User: What chemical problem does this site on ribosomal protein bS16 from Candidatus Desantisbacteria pose for an antibody Fv?

Target: MLKIRLRRMGKINRPYYKIVVCNSSVASKTGKYIDTVGQYIPKRKPPVIEINREKLDSWVKKGAAVSDTVGFLLKSGRSVEEEKPAVVTEAAGTSG

Starting Fv: VH: QVQLQESGPGLVAPSQSLSITCTVSGFSLTDNVVNWVRQPPGKGLEWLGMIWSGGKTYYNSALKSRLSISKDNSKSQVFLKMNSLHTDDTARYYCARDYYYMGPYWGQGTTLTVSS VL: DIVLTQSPASLSASVGETVTITCRASGNIYKNVAWYQQKQGKSPQLLVYYASRLADGVPSRFSGSGSGTQYSLKINSLQPDDFGSYYCQHLYGNSYTFGGGTKLEIK

Here is the predicted structure of the unmutated complex.
Amino acid sequence: MLKIRLRRMGKINRPYYKIVVCNSSVASKTGKYIDTVGQYIPKRKPPVIEINREKLDSWVKKGAAVSDTVGFLLKSGRSVEEEKPAVVTEAAGTSG
Amino acid sequence: QVQLQESGPGLVAPSQSLSITCTVSGFSLTDNVVNWVRQPPGKGLEWLGMIWSGGKTYYNSALKSRLSISKDNSKSQVFLKMNSLHTDDTARYYCARDYYYMGPYWGQGTTLTVSS
Amino acid sequence: DIVLTQSPASLSASVGETVTITCRASGNIYKNVAWYQQKQGKSPQLLVYYASRLADGVPSRFSGSGSGTQYSLKINSLQPDDFGSYYCQHLYGNSYTFGGGTKLEIK
């Protein structure tokens, strides 16, 4: 079972999270993950919510379930799309 | 294969209570959000409420006093209950899977008629 | 709850025309908007999500746009099969209300 959830990173007093694709039985803090689809940095001012929605959509289409916490972030007013790598792309590429 | 199927009583008298069951397959209720929506004959869609994977519920504020959504994860069932029915509650009732948008997985809906 | 005001409530147009349906929110919904087509007797079908992204299998003549409180669905080169009802829905926060709908009739 594929799941998209937060993976805690960073220092004890400065947490940040990767938004990761993993198997649902894997521990969120220490477990392996298959891919990343964004990050969440709650202590920044303003908080950073970066989500690659194209990549997230592709995993959801493959059957990945979105955790309630990530679902809330997706519907937040603060999300900003993750910048794509500098690779040759068509005009349909997203602007950040 | 993802499916949602609604089942309910079909016909109910006014002032009684409604109970509709959404049976799901192809996904787990411990990992997914389910919404309830209704549509009166010839009218638009009305969102009723939802239940998140962890069990938290949210309701249309206009109907909140009469609605209750619950689920049984082991039976793959979501339940919609509505009290104090009146004829205006006559509608087709749908359940739908949510991730960050509702679709493409909707049930076919089940018709409730509230009539004396 | 955020209220969606969808307009027009009904619309008649000829095959080949371009039509636009609008959805105004009572507060910022940050592109958390979906558009649905519903044929009579059937469940709604997703056309557009996150304001402007096409669902799989939806013809490119459909497009969504908007931000903040103002959103639109545009149908270029209207086809006979586009006859039906259209709904916007916001999915912001903990409430998922629908617009009032638009019935599209082909002249």
């Amino acid at each position: 079972m594929l799941k998209i959830r937060l993976r805690r990173m960073g220092k004890i007093n400065r947490p940040y999270y990767k938004i990761v694709v993993c198997n649902s039985s894997v521990a969120s803090k220490t477990g392996k993950y298959i891919d990343t689809v964004g990050q969440y940095i709650p202590k920044r001012k303003p908080p950073v919510i970066e989500i690659n929605r194209e990549k997230l959509d592709s995993w959801v289409k493959k059957g990945a379930a979105v955790s309630d916490t990530v679902g809330f972030l997706l519907k937040s007013g603060r999300s900003v799309e993750e910048e794509k790598p500098a690779v040759v792309t068509e005009a349909a590429g997203t602007s950040g | 294969q993802v499916q949602l199927q609604e089942s309910g009583p079909g016909l109910v008298a006014p002032s009684q209570s409604l109970s509709i069951t959404c049976t799901v397959s192809g996904f787990s209720l411990t990992d997914n959000v389910v919404n309830w929506v209704r549509q009166p004959p010839g009218k638009g869609l009305e969102w009723l409420g939802m239940i998140w994977s962890g069990g938290k519920t949210y309701y249309n504020s206009a109907l909140k006093s009469r609605l209750s959504i619950s689920k049984d994860n082991s039976k793959s069932q979501v339940f919609l209950k509505m009290n104090s029915l009146h004829t205006d509650d006559t509608a087709r009732y749908y359940c739908a899977r949510d991730y960050y948008y509702m679709g493409p997985y909707w049930g076919q809906g089940t018709t409730l008629t509230v009539s004396s | 709850d955020i209220v969606l005001t969808q307009s027009p409530a009904s619309l008649s147009a000829s095959v080949g025309e371009t039509v636009t349906i609008t959805c105004r929110a009572s507060g910022n919904i940050y592109k958390n908007v979906a558009w649905y087509q519903q044929k009579q007797g059937k469940s709604p079908q997703l056309l557009v999500y996150y304001a402007s992204r096409l669902a799989d299998g939806v013809p490119s003549r459909f497009s969504g746009s908007g931000s903040g409180t103002q959103y639109s669905l545009k149908i270029n080169s209207l086809q006979p099969d586009d006859f039906g009802s259209y709904y916007c829905q916001h999915l912001y926060g903990n409430s998922y209300t629908f617009g009032g709908g638009t019935k599209l009739e082909i002249k």

Reply: The largely helical surface mixes hydrophobic side chains with both kinds of charge, so a binder must cover greasy patches while satisfying the polar groups beside them. All structures and binding changes here come from computation, not experiment. H: and L: mark the binder's heavy and light chains, target residues have no prefix, and each chain is numbered sequentially.

User: H:Asp31 pairs with Lys3, H:Tyr100 touches Leu56, Asp57 and Leu74, and L:Tyr50 rests on Arg53. Would weaker binding be expected from H:Asp31→Leu, H:Tyr100→Lys and L:Tyr50→Ser?

Reply: Yes, much weaker binding is predicted. No reliable pose emerges to explain it, and the starting design remains the reference.

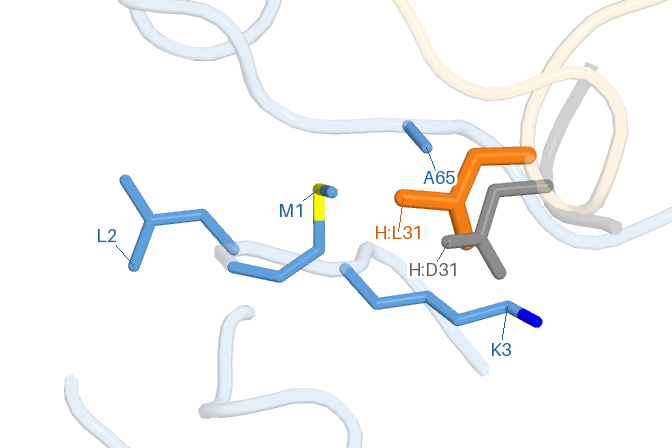
H:Asp31→Leu is overlaid on the reference pose, with the old side chain gray, the new orange, and target residues, including Lys3 and Ala65, blue. These views use one predicted model apiece and draw its polar contacts as dashes; the discussion ignores those that don't recur across predictions.

User: H:Ser53 hydrogen-bonds to Asp68. Is H:Ser53→Asn, with L:Tyr50→Asp beside Arg53, a downgrade?

Reply: Yes, a large predicted downgrade. The mutant cannot be placed with confidence, so the cause is unclear.

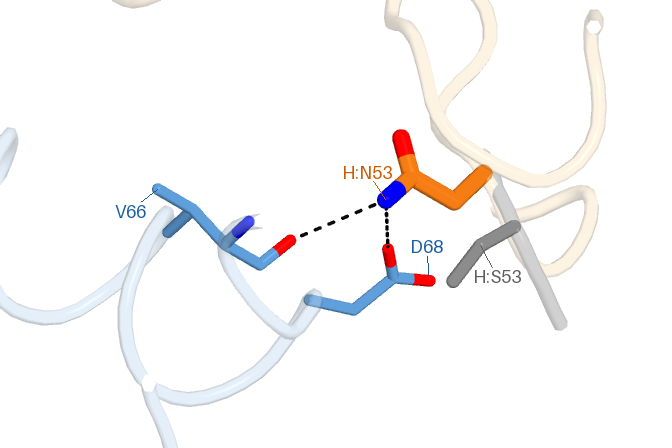
H:Ser53→Asn near Val66 and Asp68.

User: Do H:Asp31→Ser and L:Tyr50→Asp, at the Lys3 and Arg53 contacts, reduce affinity?

Reply: Yes, predicted affinity falls. L:Asp50 pairs with Arg53, but the pose shifts and salt bridges to Lys3 and Glu81 disappear, probably outweighing that gain.

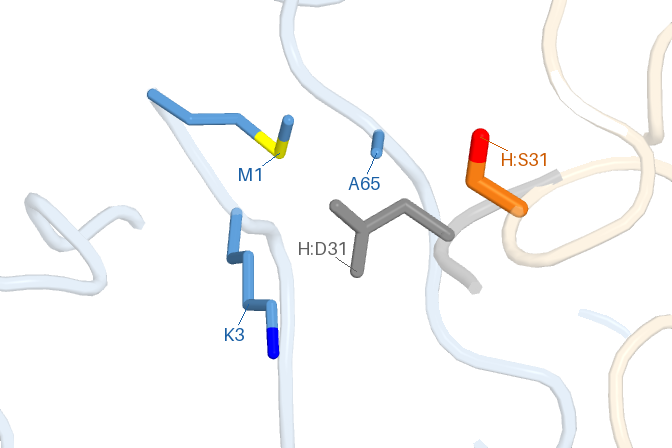
H:Asp31→Ser near Lys3 and Ala65.

User: L:Asn32 grazes Leu74, Lys75 and Ser76, while L:Tyr92 lies against Ser76 and Gly77. Is binding preserved, improved or reduced following L:Asn32→Phe and L:Tyr92→Lys?

Reply: Improved, in the model, making this the reference. L:Phe32 sits against all three residues, L:Lys92 only brushes Lys75, and H:Tyr100 trades Leu56 for Val66. The new ring plausibly fills spare space, though neither edit is tested alone.

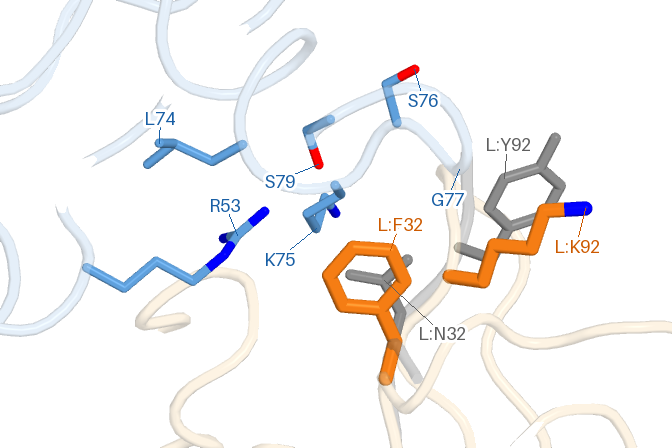
L:Asn32→Phe and L:Tyr92→Lys near Leu74, Lys75 and Ser76.

User: The H:Gly54 backbone bonds to Asp68, and H:Pro104 has no lasting contact. How do H:Gly54→Lys and H:Pro104→Tyr change affinity?

Reply: They are predicted to raise it, and both join the reference. The contacts are unchanged and do not explain the gain.

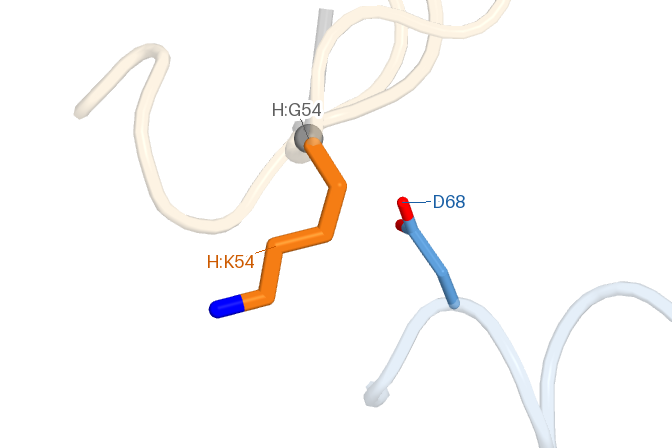
H:Gly54→Lys beside Asp68.

User: H:Trp52 covers Asp68, Gly71, Phe72 and Lys75, and L:Tyr30 touches Gly77. Would weaker binding be expected from H:Trp52→Lys and L:Tyr30→His?

Reply: Yes, far weaker binding is expected. Neither new residue keeps a stable contact, and both backbone bonds to Asp68 vanish. Lysine probably cannot replace the broad indole surface.

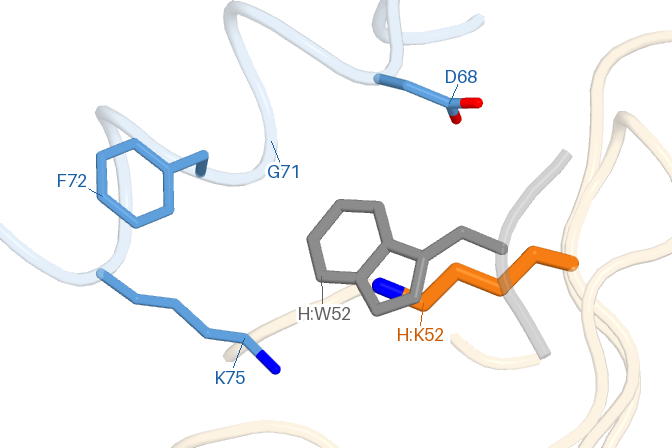
H:Trp52→Lys near Asp68, Gly71, Phe72 and Lys75.

User: H:Met102 touches Asp57 and Val60, and the L:Gly93 backbone bonds to Lys75. Should H:Met102→Tyr with L:Gly93→Tyr be considered a downgrade?

Reply: Yes, a severe one, as modelled. H:Tyr102 gains a hydrogen bond to Asp57, but L:Tyr49 loses its own, and other packing loosens. The added bulk may displace neighbours.

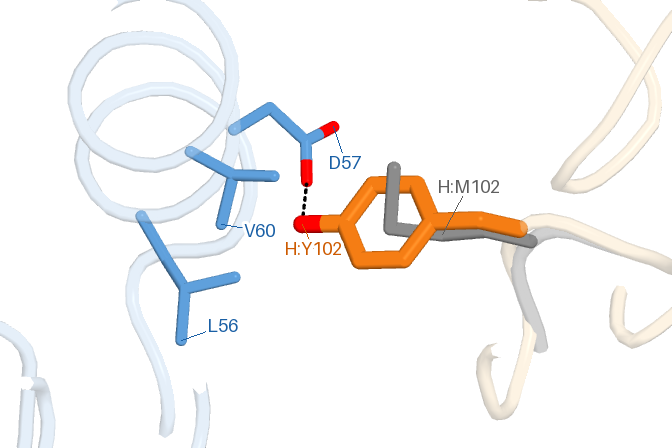
H:Met102→Tyr near Leu56, Asp57 and Val60, with the reference overlaid on the new pose.

User: H:Asp98 skims Lys75, the partner of L:Gly93. Do H:Asp98→Glu and L:Gly93→Ser reduce affinity?

Reply: Yes, computed affinity drops sharply. H:Glu98 forms a salt bridge with Lys75, but L:Ser93 loses the bond to that residue's backbone, and H:Tyr100 leaves Leu74. Glycine may allow a closer fit.

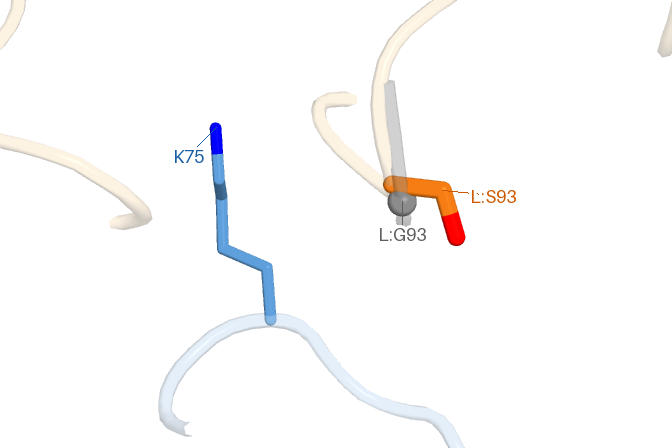
L:Gly93→Ser beside Lys75.

User: H:Tyr101 lies against Arg53, Leu56 and Leu74 and, like L:Tyr49, hydrogen-bonds to Asp57. Is binding preserved, improved or reduced following H:Tyr101→Lys and L:Tyr49→Ile?

Reply: Greatly reduced, by prediction, with no dependable pose. Removing both hydroxyls from around Asp57 is a possible cause.

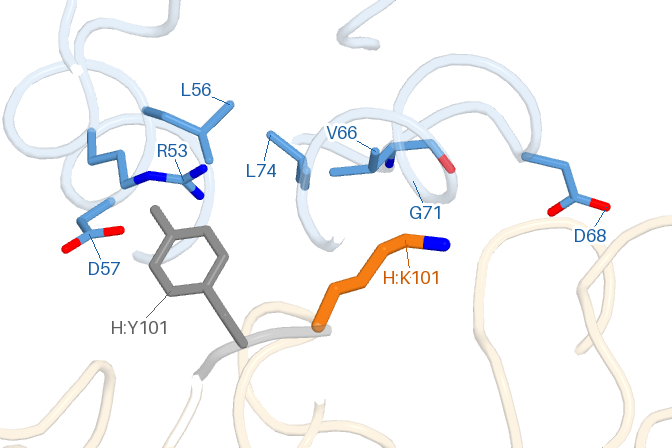
H:Tyr101→Lys on the reference pose, near Arg53, Asp57 and Leu74.

User: H:Ser53 bonds to Asp68, while L:Tyr49 and L:Arg53 engage Asp57. How do H:Ser53→Lys, L:Tyr49→Lys and L:Arg53→Asp change affinity?

Reply: They are expected to lower it greatly. The pose is uncertain, so crowding at Asp68 and repulsion at Asp57 are only guesses.

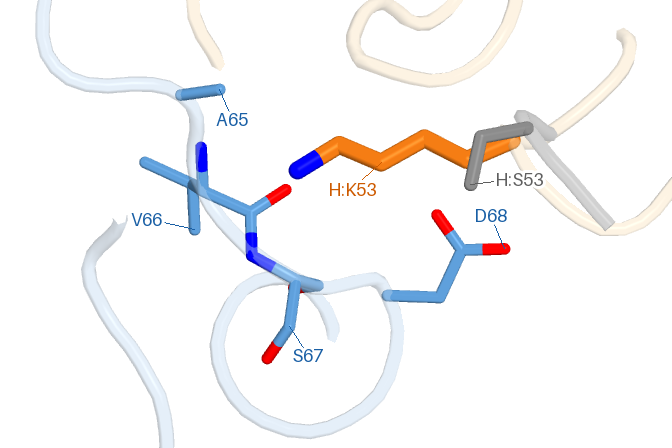
H:Ser53→Lys on the reference pose, near Val66 and Asp68.

User: H:Asn32 and H:Lys56 make no consistent contact. Would weaker binding be expected from H:Asn32→Ser and H:Lys56→Ile, with H:Ser53→Ala at the Asp68 contact?

Reply: No, better binding is predicted, and this mutant becomes the reference. H:Ala53 keeps the backbone bond to Asp68, so the serine hydroxyl seems dispensable. H:Ile56 brushes Phe72 and H:Ser32 stays uninvolved, leaving the source of the gain unclear.

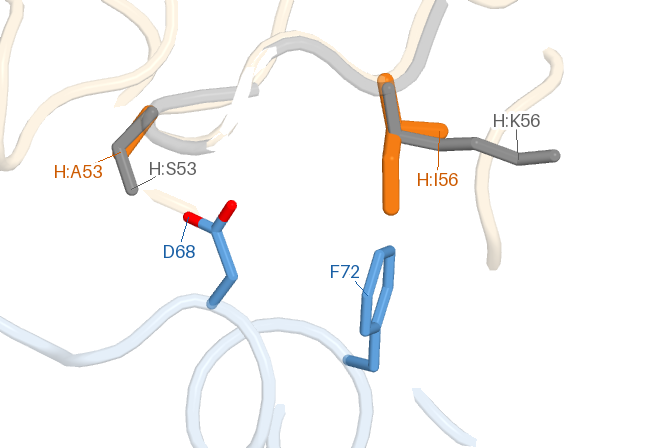
H:Ser53→Ala and H:Lys56→Ile near Asp68 and Phe72.

User: H:Tyr101 hydrogen-bonds to Asp57, and L:Tyr50 to Arg53. Is H:Tyr101→Glu with L:Tyr50→Phe a downgrade?

Reply: Yes, a major predicted downgrade, without a trustworthy pose. Both hydroxyls go, and glutamate may repel Asp57.

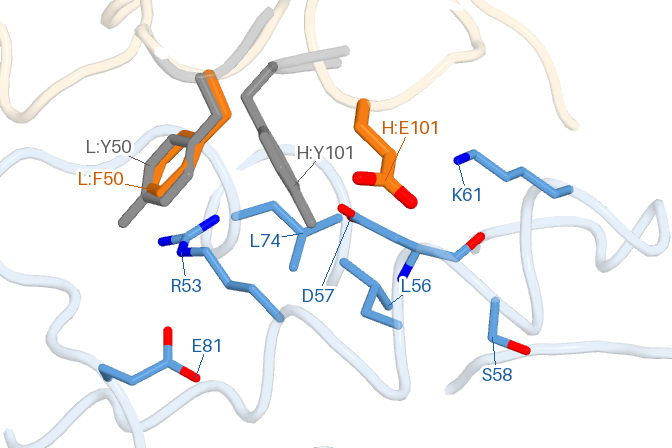
H:Tyr101→Glu and L:Tyr50→Phe on the reference pose, near Arg53 and Asp57.

User: H:Asp31 touches Ala65, H:Tyr101 spans Arg53, Leu56, Asp57 and Leu74, and L:Lys92 grazes Lys75. Do H:Asp31→Glu, H:Tyr101→Leu and L:Lys92→Leu reduce affinity?

Reply: Yes, modelled affinity falls steeply. H:Glu31 keeps Ala65 and L:Leu92 stays peripheral, but H:Leu101 swaps the tyrosine's partners for Lys75. Hydrophobicity alone seems insufficient there.

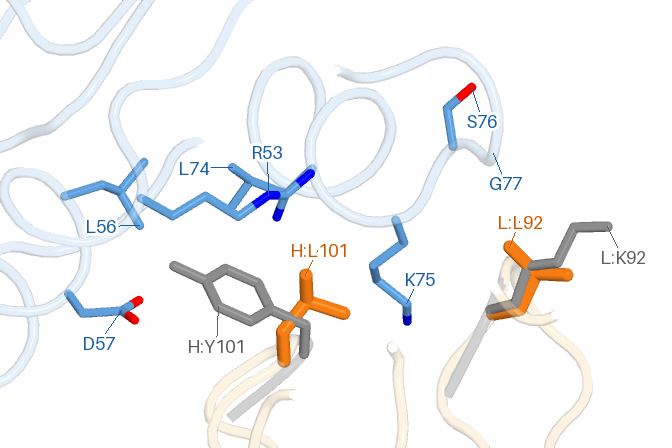
H:Tyr101→Leu and L:Lys92→Leu near Asp57, Leu74 and Lys75.

User: H:Tyr100 bonds to the Val66 backbone and covers Gly71, Leu74 and Lys75, while L:Tyr96 bonds to Lys75. Is binding preserved, improved or reduced following H:Tyr100→Met and L:Tyr96→Asp?

Reply: Reduced, as computed. L:Asp96 forms a salt bridge with Lys75, but H:Met100 misses Val66 and Leu74. The charge pair apparently cannot repay the loss of the tyrosines.

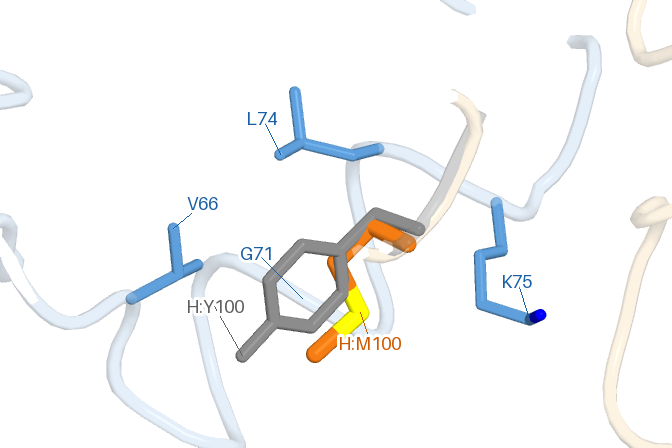
H:Tyr100→Met near Val66, Gly71, Leu74 and Lys75.

User: H:Trp52 covers the Phe72 patch, H:Tyr101 bonds to Asp57, and L:Leu91 skims Lys75. How do H:Trp52→Arg, H:Tyr101→Phe and L:Leu91→Pro change affinity?

Reply: They are predicted to lower it drastically, and no clear pose results. The lost indole, the lost hydroxyl or a loop distorted by proline could each contribute.

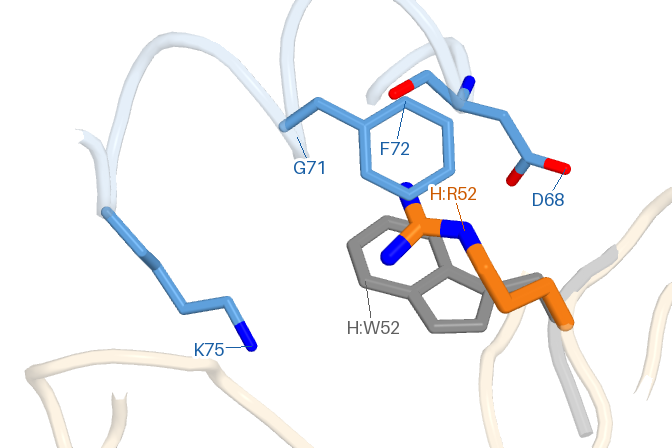
H:Trp52→Arg on the reference pose, near Asp68, Phe72 and Lys75.

User: The H:Lys54 backbone bonds to Asp68, and L:Tyr96 to Lys75. Would weaker binding be expected from H:Lys54→Arg and L:Tyr96→Arg?

Reply: Yes, weaker binding is predicted. The backbone bond survives, but L:Arg96 puts positive charge beside Lys75, probably repelling it.

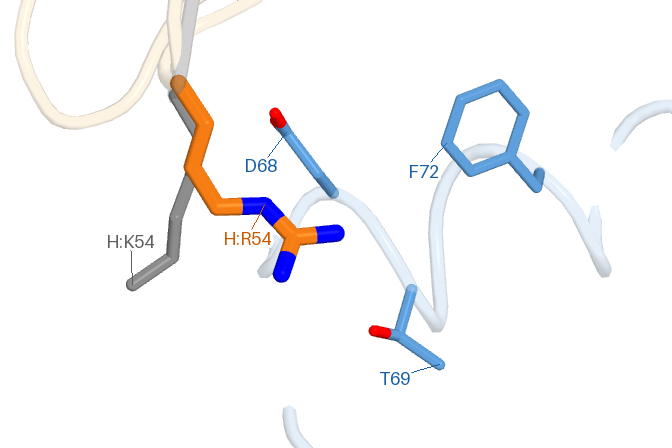
H:Lys54→Arg near Asp68, Thr69 and Phe72.

User: H:Tyr99 brushes Val60. Should H:Tyr99→Glu, with H:Tyr100→Met at the Val66 backbone bond, be considered a downgrade?

Reply: Yes, a large one by prediction. H:Glu99 finds no partner, H:Met100 retains only packing against Val66 and Gly71, and L:Tyr49 leaves Asp57. Losing adjacent rings may loosen the wider interface.

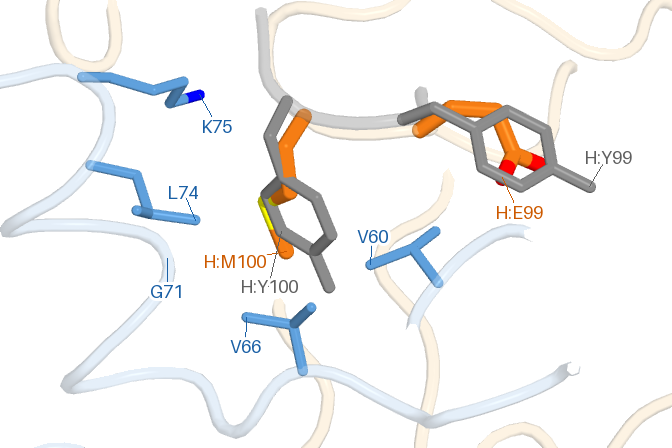
H:Tyr99→Glu and H:Tyr100→Met near Val60, Val66 and Gly71.

User: Do H:Tyr99→Asp and L:Tyr96→Glu, at the Val60 and Lys75 contacts, reduce affinity?

Reply: Yes, predicted affinity declines. L:Glu96 pairs with Lys75, but H:Asp99 has no stable contact, and packing on Phe72 and Asp57 thins. Again, a salt bridge seems inadequate compensation.

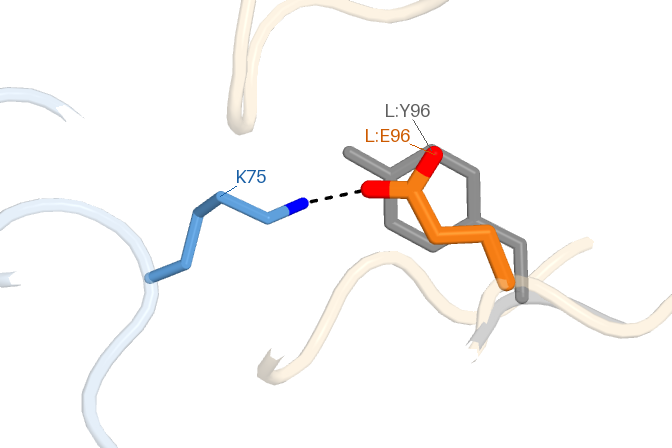
L:Tyr96→Glu beside Lys75.

User: Which design comes out best?

Reply: The one carrying L:Asn32→Phe, L:Tyr92→Lys, H:Gly54→Lys, H:Pro104→Tyr, H:Asn32→Ser, H:Ser53→Ala and H:Lys56→Ile. It is predicted to bind far better than the start, with a confidently modelled interface.

Its sequence: VH: QVQLQESGPGLVAPSQSLSITCTVSGFSLTDSVVNWVRQPPGKGLEWLGMIWAKGITYYNSALKSRLSISKDNSKSQVFLKMNSLHTDDTARYYCARDYYYMGYYWGQGTTLTVSS VL: DIVLTQSPASLSASVGETVTITCRASGNIYKFVAWYQQKQGKSPQLLVYYASRLADGVPSRFSGSGSGTQYSLKINSLQPDDFGSYYCQHLKGNSYTFGGGTKLEIK

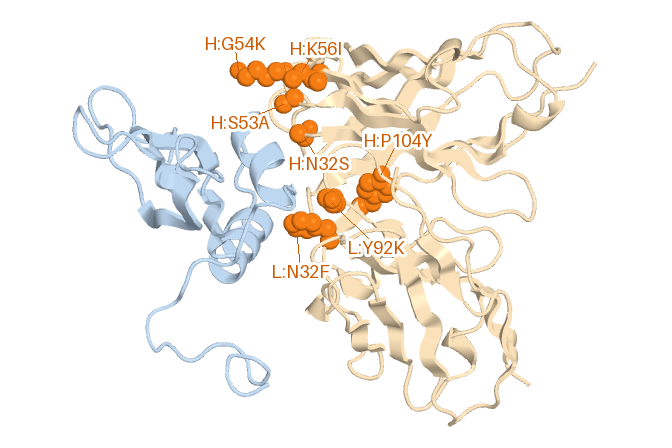
The final complex, with the target pale blue, the binder pale orange, and side chains that differ from the start as orange spheres.

User: What does this target want from a binder?

Reply: The predictions favor broad aromatic packing: H:Trp52 over Gly71 and Phe72, L:Phe32 against Leu74 through Ser76, and H:Tyr100 and H:Tyr101 around Leu74, their hydroxyls reaching the Val66 backbone and Asp57. They also favor tyrosines facing charges, with L:Tyr49 at Asp57, L:Tyr50 at Arg53 and L:Tyr96 at Lys75. Small residues, H:Ala53 and L:Gly93, appear to suit the backbone bonds to Asp68 and Lys75.

Because the edits come in groups, each preference is an inference. Taken together, the predictions argue against enlarging those small residues, putting arginine at L:96 beside Lys75, or trading an interface ring for a charge, even one that makes a salt bridge.